# Reshaping a minibinder against ribosomal protein uL23

The binder covered a mostly helical surface of large ribosomal subunit protein uL23 from Fritillaria agrestis. There, a nonpolar patch of methionine, leucine and alanine lay among acidic side chains, close to the end of the target chain.

Target sequence: MAPPAKVAKKPDGKAQALKVAKAVKSGVSTLQKKAKKIRTSVTFHRPKTLKKDRNPKYPRISAPPRNKLDHYQILKYPLTTESAMKKIEDNNTLVFIVDIRADKKKIKAAVKKMYDIQTKKVNTLIRPDGTKKAYVRLTPDYDALDIANKIGII

Starting binder sequence: SHRKRARIEFLYNFYAYLRRRVRAMLAAGEGDRRILRRILRELDRLMRKLASGDVSAEEMDEIFRRGKRFRSIIRSQ

This is the structural model for those sequences.
Amino acid sequence: MAPPAKVAKKPDGKAQALKVAKAVKSGVSTLQKKAKKIRTSVTFHRPKTLKKDRNPKYPRISAPPRNKLDHYQILKYPLTTESAMKKIEDNNTLVFIVDIRADKKKIKAAVKKMYDIQTKKVNTLIRPDGTKKAYVRLTPDYDALDIANKIGII
Amino acid sequence: SHRKRARIEFLYNFYAYLRRRVRAMLAAGEGDRRILRRILRELDRLMRKLASGDVSAEEMDEIFRRGKRFRSIIRSQ
């Protein structure tokens, strides 16, 4: 039993073999089986790891399902104020009060489904009272005034 | 009903916008003054009729069509 101690001297032959083994370990980076990249930076760079598809053995506990906004729930009502008429006339733009949770994509899809119109863009803002207003610009193929009248009839 | 009142409000505010537009054009000296003053009188008359609430569905259809004609004339000025 001769475990190496901090100060223990190894036999001369073992000391030489250990020194050679240490030198070989230091040279392992030159093994012919592996192409090693030469490091030129002292800064660690996170290596690119293989992305695996998520394929769990067991279903993960899911969050409660979110309620999906129905297209009819997204569009609450059109505004018919004089300023809204200005938007209709000058910008070919309808003004709606919409659900606060609705984003521009959902508003665009809801308008298309409910009124069968094509929209150019949608802008939103949140009013001081906490309601969301949507400015729905129509394509030139549609007259916003005619659509607003049709909405008011319905 | 709510639908009738909503449509009256829509038509009234459309006409109010046209009236404001015509008044601004008259003040700036834009367009044909005689035509614009005639339109202004008709806008005021139809707005009073809408405000009365005594309009049929057929009358509201005609008011909308007239409003579109006024819009077209105003735009051509």

The 77-residue minibinder met this surface with its first and third helices. Below, residues numbered up to 77 belong to the binder, and those with higher numbers belong to the target. Each variant was made from the best design so far, called the current lead, and compared with it. All structures and binding outcomes described here were computed, not measured.

## 1. R7Y and F64Y

In the starting binder, Arg7 hydrogen-bonded to the target's Asn149 and touched Ile153, while Phe64 rested on Leu145 and Asn149. With both replaced by tyrosine, computed binding went down.

Tyr64 kept its packing and added a hydrogen bond to Asp146, but Tyr7 touched only Ile153, and binder Arg3 lost its bond to the Ile154 backbone. The losses may have outweighed the gain. The starting design remained the current lead.

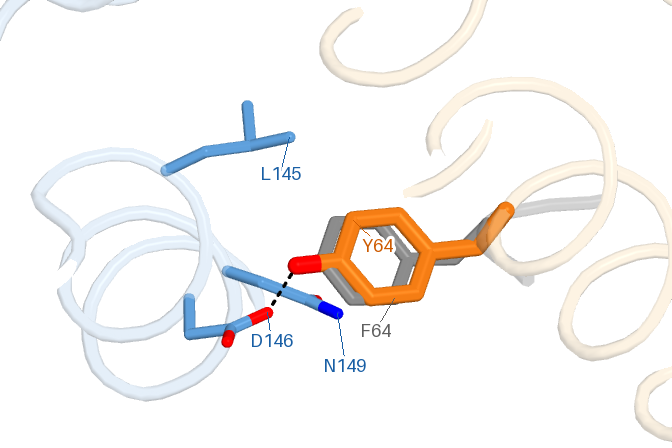
F64Y beside target Leu145, Asp146 and Asn149, with the old side chain in gray, the new one in orange and target residues in blue. In every panel, a dashed line is a polar contact in that particular model; only those that persist from model to model count as bonds in the text.

## 2. F14Y and L43A

Phe14 lay against the target's Met85 and Leu145, whereas Leu43, in the second helix, had no lasting contact with the target. Predicted binding improved, and both replacements were carried forward.

Tyr14 preserved the packing and reached Glu89 with a hydrogen bond, while Ala43 stayed out of the interface. Binder Glu9 also gained a bond to Thr80. A ring that covers nonpolar residues and offers its hydroxyl to a nearby acid plausibly suited this site, although this variant alone could not separate the two replacements.

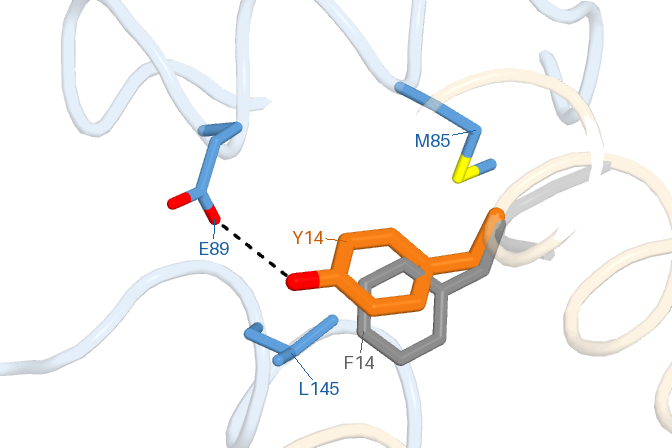
F14Y with target Met85, Glu89 and Leu145.

## 3. R75Y

Arg75, on the third helix, formed a salt bridge with the target's Glu89. The tyrosine variant was inferior by the score and was set aside.

Tyr75 still touched Glu89 and hydrogen-bonded to it, but binder Arg71 slipped off Leu145. A neutral hydrogen bond was probably a poor substitute for a charge pair on this acidic surface.

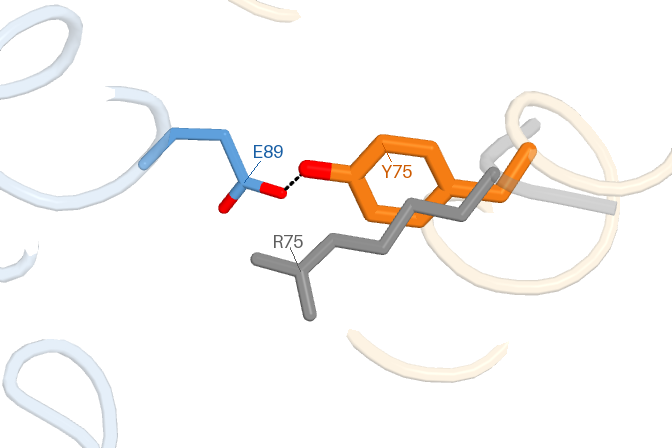
R75Y next to target Glu89.

## 4. N13I and R20Y

Asn13 hydrogen-bonded to the backbone of the target's Thr80 and touched Thr81, and Arg20 paired with Glu82. Computed binding fell sharply when both were replaced.

Ile13 lay against Thr80, Glu82 and Met85, but its side chain could not donate a hydrogen bond. Tyr20 found no stable partner. Giving up these polar links likely cost more than the new packing returned, though the share of each was unclear.

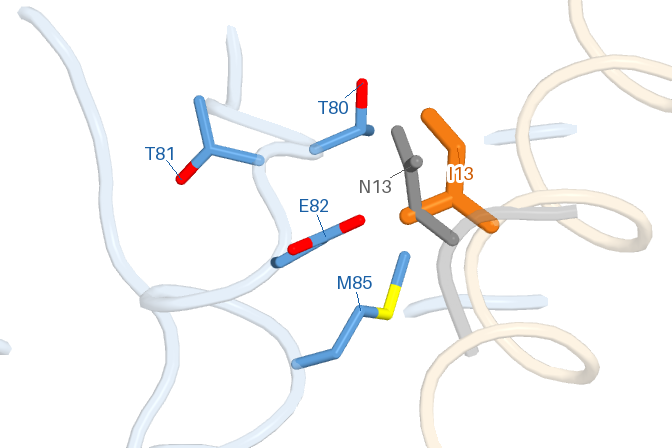
N13I among target Thr80, Thr81, Glu82 and Met85.

## 5. R7Y and Y14L

Arg7 engaged the target's Asn149 and Ile153, while Tyr14 covered Met85 and Leu145 and bonded to Glu89. This pair of replacements reduced predicted binding.

Tyr7 reproduced the arginine's contacts, including the hydrogen bond. Leu14 touched Glu89 and Leu145 but lost both Met85 and the bond to Glu89, which made the shorter, hydroxyl-free leucine the likelier cause.

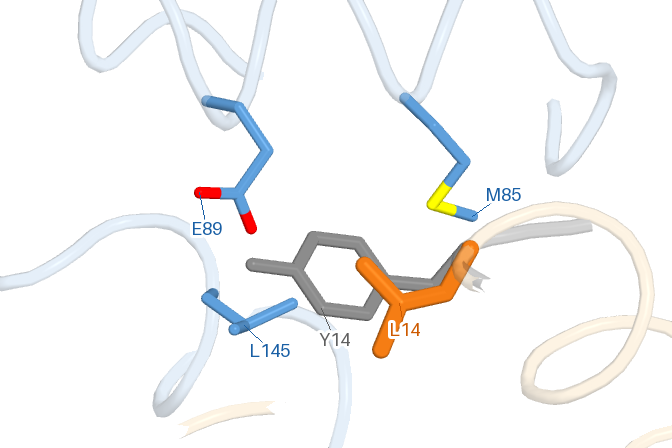
Y14L with target Met85, Glu89 and Leu145.

## 6. R71N

Arg71 formed salt bridges with the target's Glu89 and Asp143 and also leaned on Leu145. With asparagine in its place, the variant was far inferior by the score.

The binder could no longer be placed reliably on the target. Asparagine is short and neutral, so it presumably could neither span the two acids nor cover the leucine as arginine had.

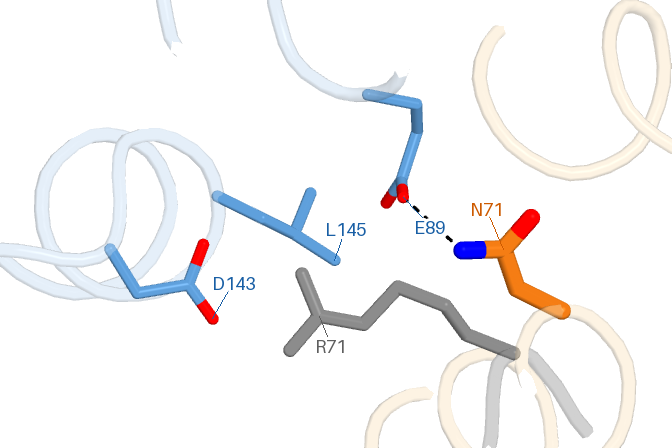
R71N with target Glu89, Asp143 and Leu145.

## 7. R7Y and L18Y

Arg7 contacted the target's Asn149 and Ile153, and Leu18 had no regular partner across the interface. Computed binding went down with tyrosine at both positions.

Tyr7 kept the bond to Asn149, and Tyr18 both touched and hydrogen-bonded to Glu89. These apparently favorable contacts did not explain the decline.

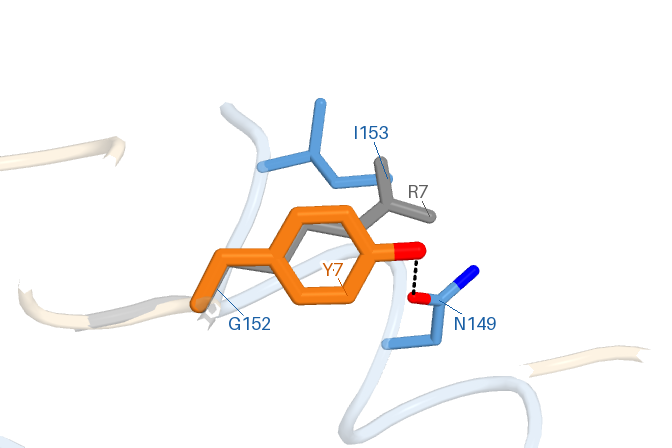
R7Y near target Asn149, Gly152 and Ile153.

## 8. Y14R

Tyr14, which sat on the target's Met85 and Leu145 and bonded to Glu89, became arginine. Predicted binding was reduced.

Arg14 reached the same nonpolar residues and made a salt bridge with Glu89, but binder Arg7 lost Asn149 and Ile153, and Glu9 lost Thr80. A rigid ring may have seated the first helix better than a flexible, charged chain did.

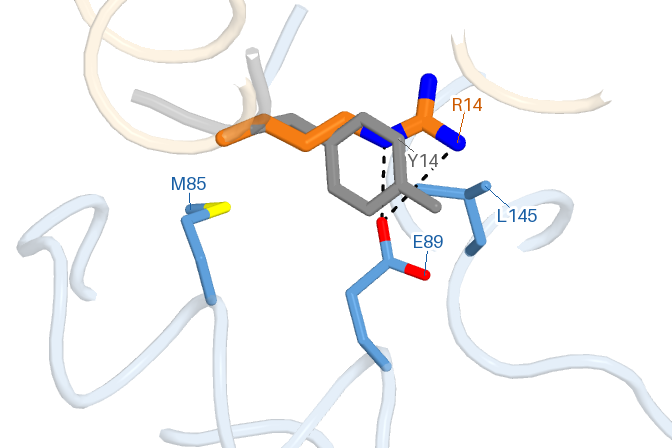
Y14R beside target Met85, Glu89 and Leu145.

## 9. R7N and K68Y

Arg7 held the target's Asn149 and Ile153, and Lys68 formed a salt bridge with Asp146. Replacing both brought a large drop in computed binding.

Asn7 turned to Ile154 and its backbone, while Tyr68 only grazed Asp143, Leu145 and Asp146. Binder Phe10 also lost Asn149, and Tyr17 lost Met85. Together, the replacements seemed to loosen the hold on the target helix carrying Asp146 and Asn149.

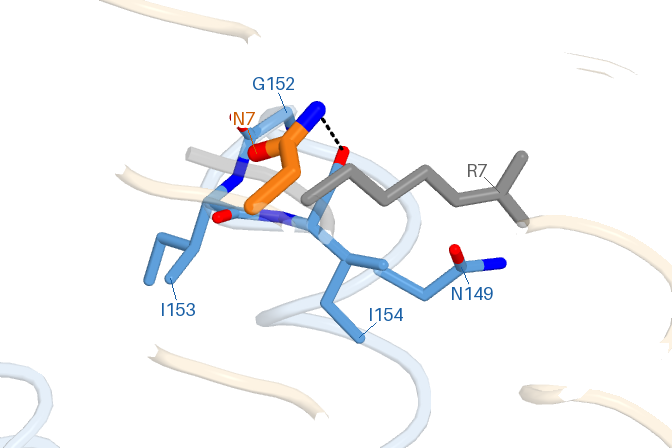
R7N with target Asn149, Gly152, Ile153 and Ile154.

## 10. R3Y and R21D

Arg3 hydrogen-bonded to the backbone of the target's last residue, Ile154, and Arg21 paired with Glu89. The variant proved far inferior by the score.

No dependable binding arrangement emerged. Asp21 would have put a negative charge near Glu89, making repulsion a reasonable explanation, but the loss of Arg3 may also have mattered.

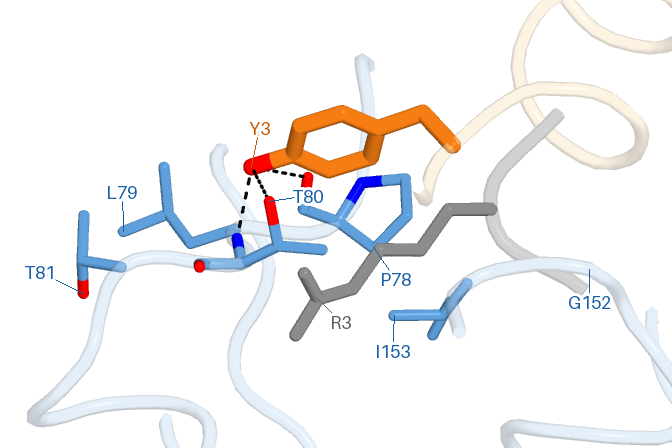
R3Y, with the old binder laid onto the new pose, near target Pro78 to Thr81, Gly152 and Ile153.

## 11. A16R and K68H

Ala16 touched the target's Glu82, and Lys68 paired with Asp146. Predicted binding was probably reduced, and the current lead was kept.

Arg16 added a salt bridge to Glu82, whereas His68 made only a hydrogen bond to Asp146. Histidine is mostly uncharged at neutral pH, so the charge pair lost may have been worth more than the one gained.

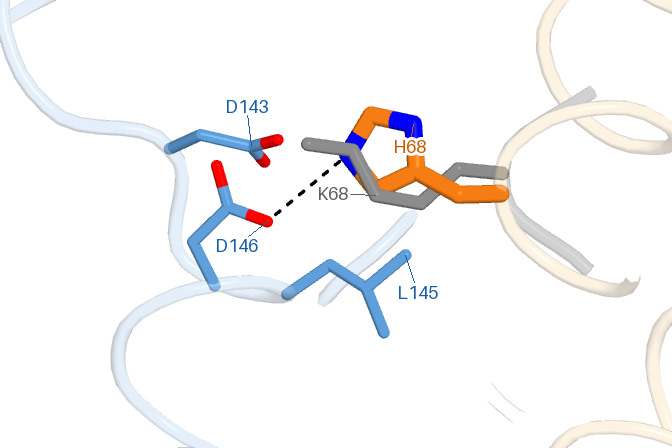
K68H beside target Asp143, Leu145 and Asp146.

## 12. F10M

Phe10 occupied the target's nonpolar patch, against Met85, Leu145, Ala148 and the adjoining Asn149. With methionine there, computed binding went up, and this variant became the current lead.

Met10 kept Met85, Ala148 and Asn149, and exchanged Leu145 for Thr80. Its flexible, nonpolar chain may have followed the shape of this site more easily than a flat ring.

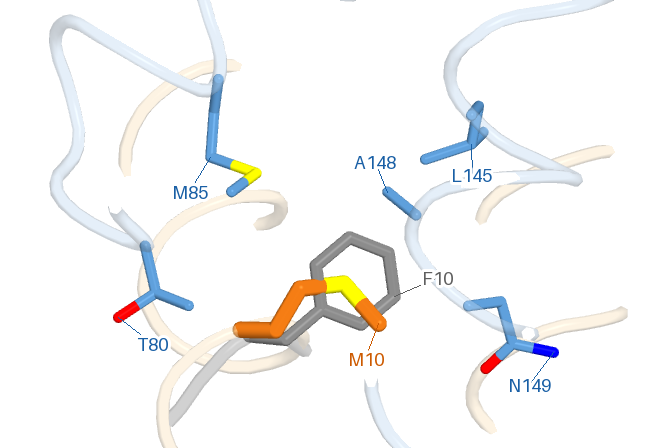
F10M among target Thr80, Met85, Leu145, Ala148 and Asn149.

## 13. Y17E

Tyr17 lay along the target's Lys86 and Glu89 and hydrogen-bonded to Asp90. Glutamate at this position greatly reduced predicted binding.

The binder's position became too uncertain for contacts to be assigned. The replacement removed a broad packing surface and probably introduced repulsion from Glu89 and Asp90.

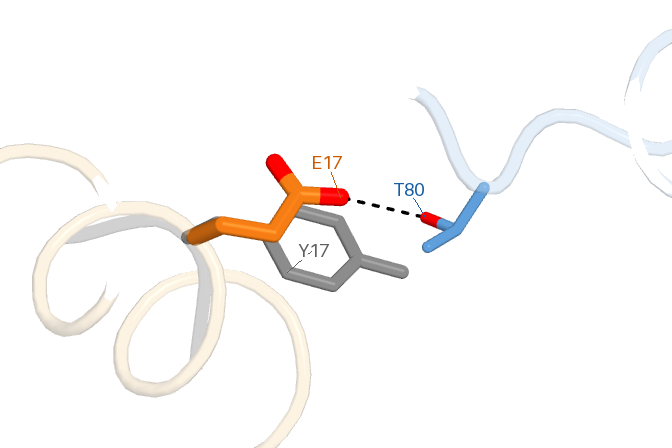
Y17E, with the old binder superimposed on the new pose and target Thr80 drawn.

## 14. R3I and N13H

In the current lead, Arg3 touched the target's Ile154, while Asn13 fitted against Thr80 and Thr81 and bonded to the Thr80 backbone. The double replacement was inferior by the score.

Ile3 and His13 preserved those contacts, and His13 added Glu82. Elsewhere, binder Arg7 lost Ile153 and Arg75 lost its bond to the Glu89 backbone, while Ala6 and Met10 gained Ile153. These mixed shifts offered no clear cause.

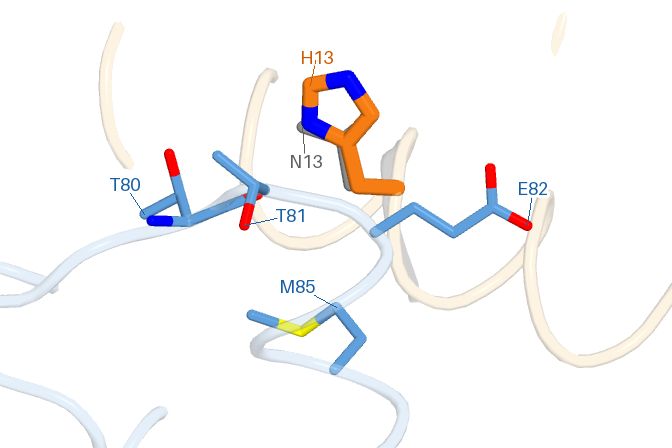
N13H with target Thr80, Thr81, Glu82 and Met85.

## 15. Y17P and F64N

Tyr17 engaged the target's Lys86, Glu89 and Asp90, and Phe64 covered Leu145 and Asn149. Computed binding went down steeply once both were replaced.

The prediction gave no trustworthy placement for the binder. Proline lacks the backbone hydrogen a helix needs and may have distorted the first helix, while Asn64 removed a nonpolar surface from the third. Either could have been responsible.

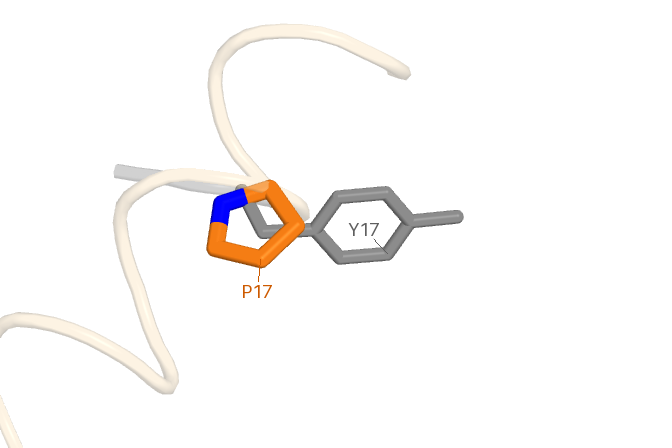
Y17P, with the old binder laid onto the new pose and no target residue close enough to draw.

## 16. R7Y and M60R

Arg7 bonded to the target's Asn149 and touched Gly152 and Ile153, while Met60, in the third helix, made no persistent target contact. Predicted binding improved slightly, and both replacements entered the current lead.

Tyr7 kept the hydrogen bond and lay against Asn149 and Gly152, and binder Asn13 gained Glu82. Arg60 had no steady partner, though its charge might have complemented the acidic surface from a distance. R7Y had also appeared in three inferior variants and was never tested alone, so the small gain could not be assigned to it.

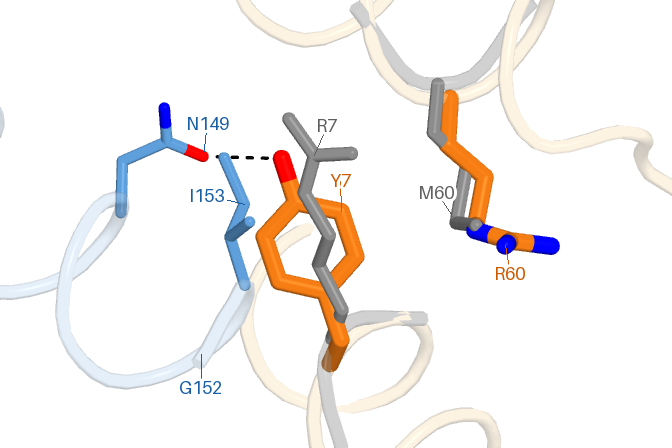
R7Y and M60R, shown with target Asn149, Gly152 and Ile153.

## 17. M10F and F64Y

Met10 touched the target's Thr80, Met85 and Ala148, and Phe64 rested on Leu145 and Asn149. Restoring Phe10 while adding a hydroxyl at position 64 sent computed binding down.

Phe10 additionally reached Leu145 and Asn149, and Tyr64 bonded to Asp146 and the Leu145 backbone. However, binder Asn13 and Ala16 lost Glu82, and Arg21 lost its salt bridge to Asp90. The added bulk may have shifted the first helix. The result agreed with variants 1 and 12 without separating the two replacements.

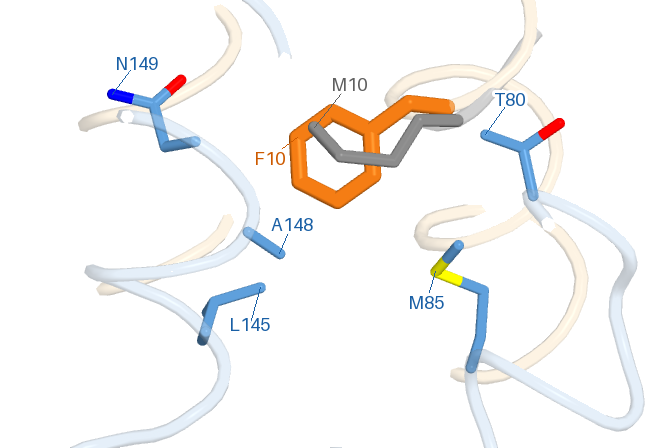
M10F among target Thr80, Met85, Leu145, Ala148 and Asn149.

## 18. E9S and M10N

Glu9 touched and hydrogen-bonded to the target's Thr80, and Met10 sat among Thr80, Met85 and Ala148. The variant with two shorter side chains was inferior by the score.

Ser9 made no lasting contact. Asn10 bonded to Thr80 and the Ile153 backbone but left Met85 and Ala148, while binder Arg3 lost Ile154 and Tyr7 lost its bond to Asn149. The new hydrogen bonds apparently did not make up for these losses.

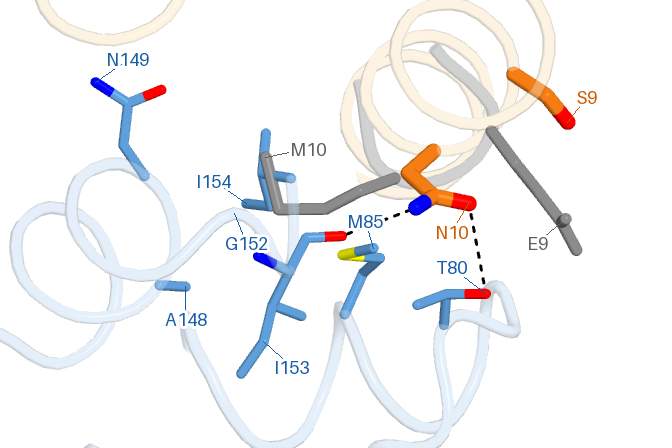
M10N and E9S with target residues including Thr80, Met85, Ala148, Ile153 and Ile154.

## 19. Y14F

Tyr14 lay against the target's Met85, Glu89 and Leu145 and hydrogen-bonded to Glu89. Removing only its hydroxyl reduced predicted binding, so tyrosine was retained.

Phe14 still covered Met85 and Leu145 but no longer engaged Glu89. This single replacement isolated the hydroxyl and supported the inference that F14Y had contributed to the gain in variant 2.

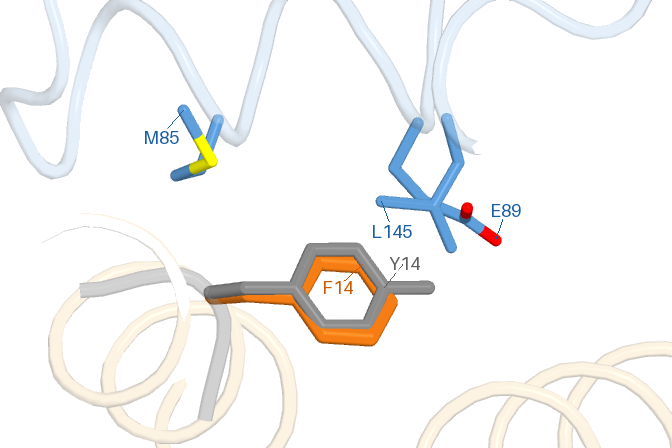
Y14F with target Met85, Glu89 and Leu145.

## The final design and what the predictions favored

The best design was variant 16, which carried R7Y, F10M, F14Y, L43A and M60R. It was far superior to the starting binder by the score, and its interface was predicted with confidence.

Final binder sequence: SHRKRAYIEMLYNYYAYLRRRVRAMLAAGEGDRRILRRILREADRLMRKLASGDVSAEERDEIFRRGKRFRSIIRSQ

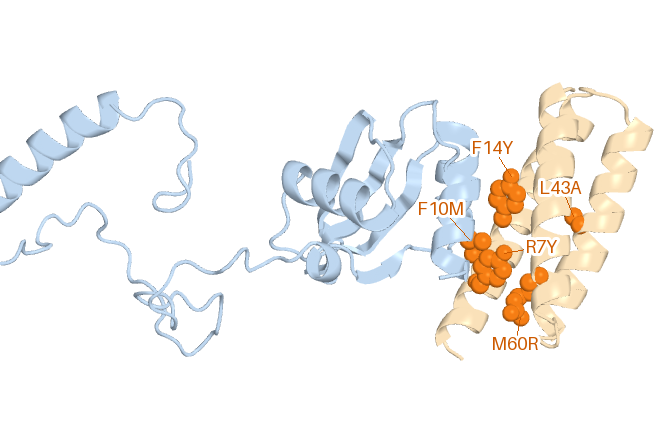
The whole final complex, with the target in pale blue, the binder in pale orange and side chains that differ from the start as orange spheres.

The predictions favored a nonpolar center over the target's Met85, Leu145 and Ala148, supplied by a flexible methionine at binder position 10, phenylalanine at 64 and tyrosine at 14. Tyrosine suited the acidic border, where Tyr14 bonded to Glu89 and Tyr17 to Asp90.

Around that center, the favored designs met the target's acids with long, positive side chains: Arg20 for Glu82, Arg21 for Glu89 and Asp90, Lys68 for Asp146, Arg71 for Glu89 and Asp143, and Arg75 for Glu89. They also kept hydrogen bonds from Glu9 and Asn13 to Thr80, and from arginine or tyrosine at position 7 to Asn149. Among single replacements, those at Tyr17 and Arg71 cost the most predicted binding.

The predictions argued against placing acids opposite Glu89 and Asp90, trading salt bridges for neutral contacts, and, on the evidence of paired replacements, putting proline in the first helix or short polar residues in the center. Extra contacts alone were no guarantee. Computed binding fared best when a replacement refined the local fit and left the surrounding charge pairs intact.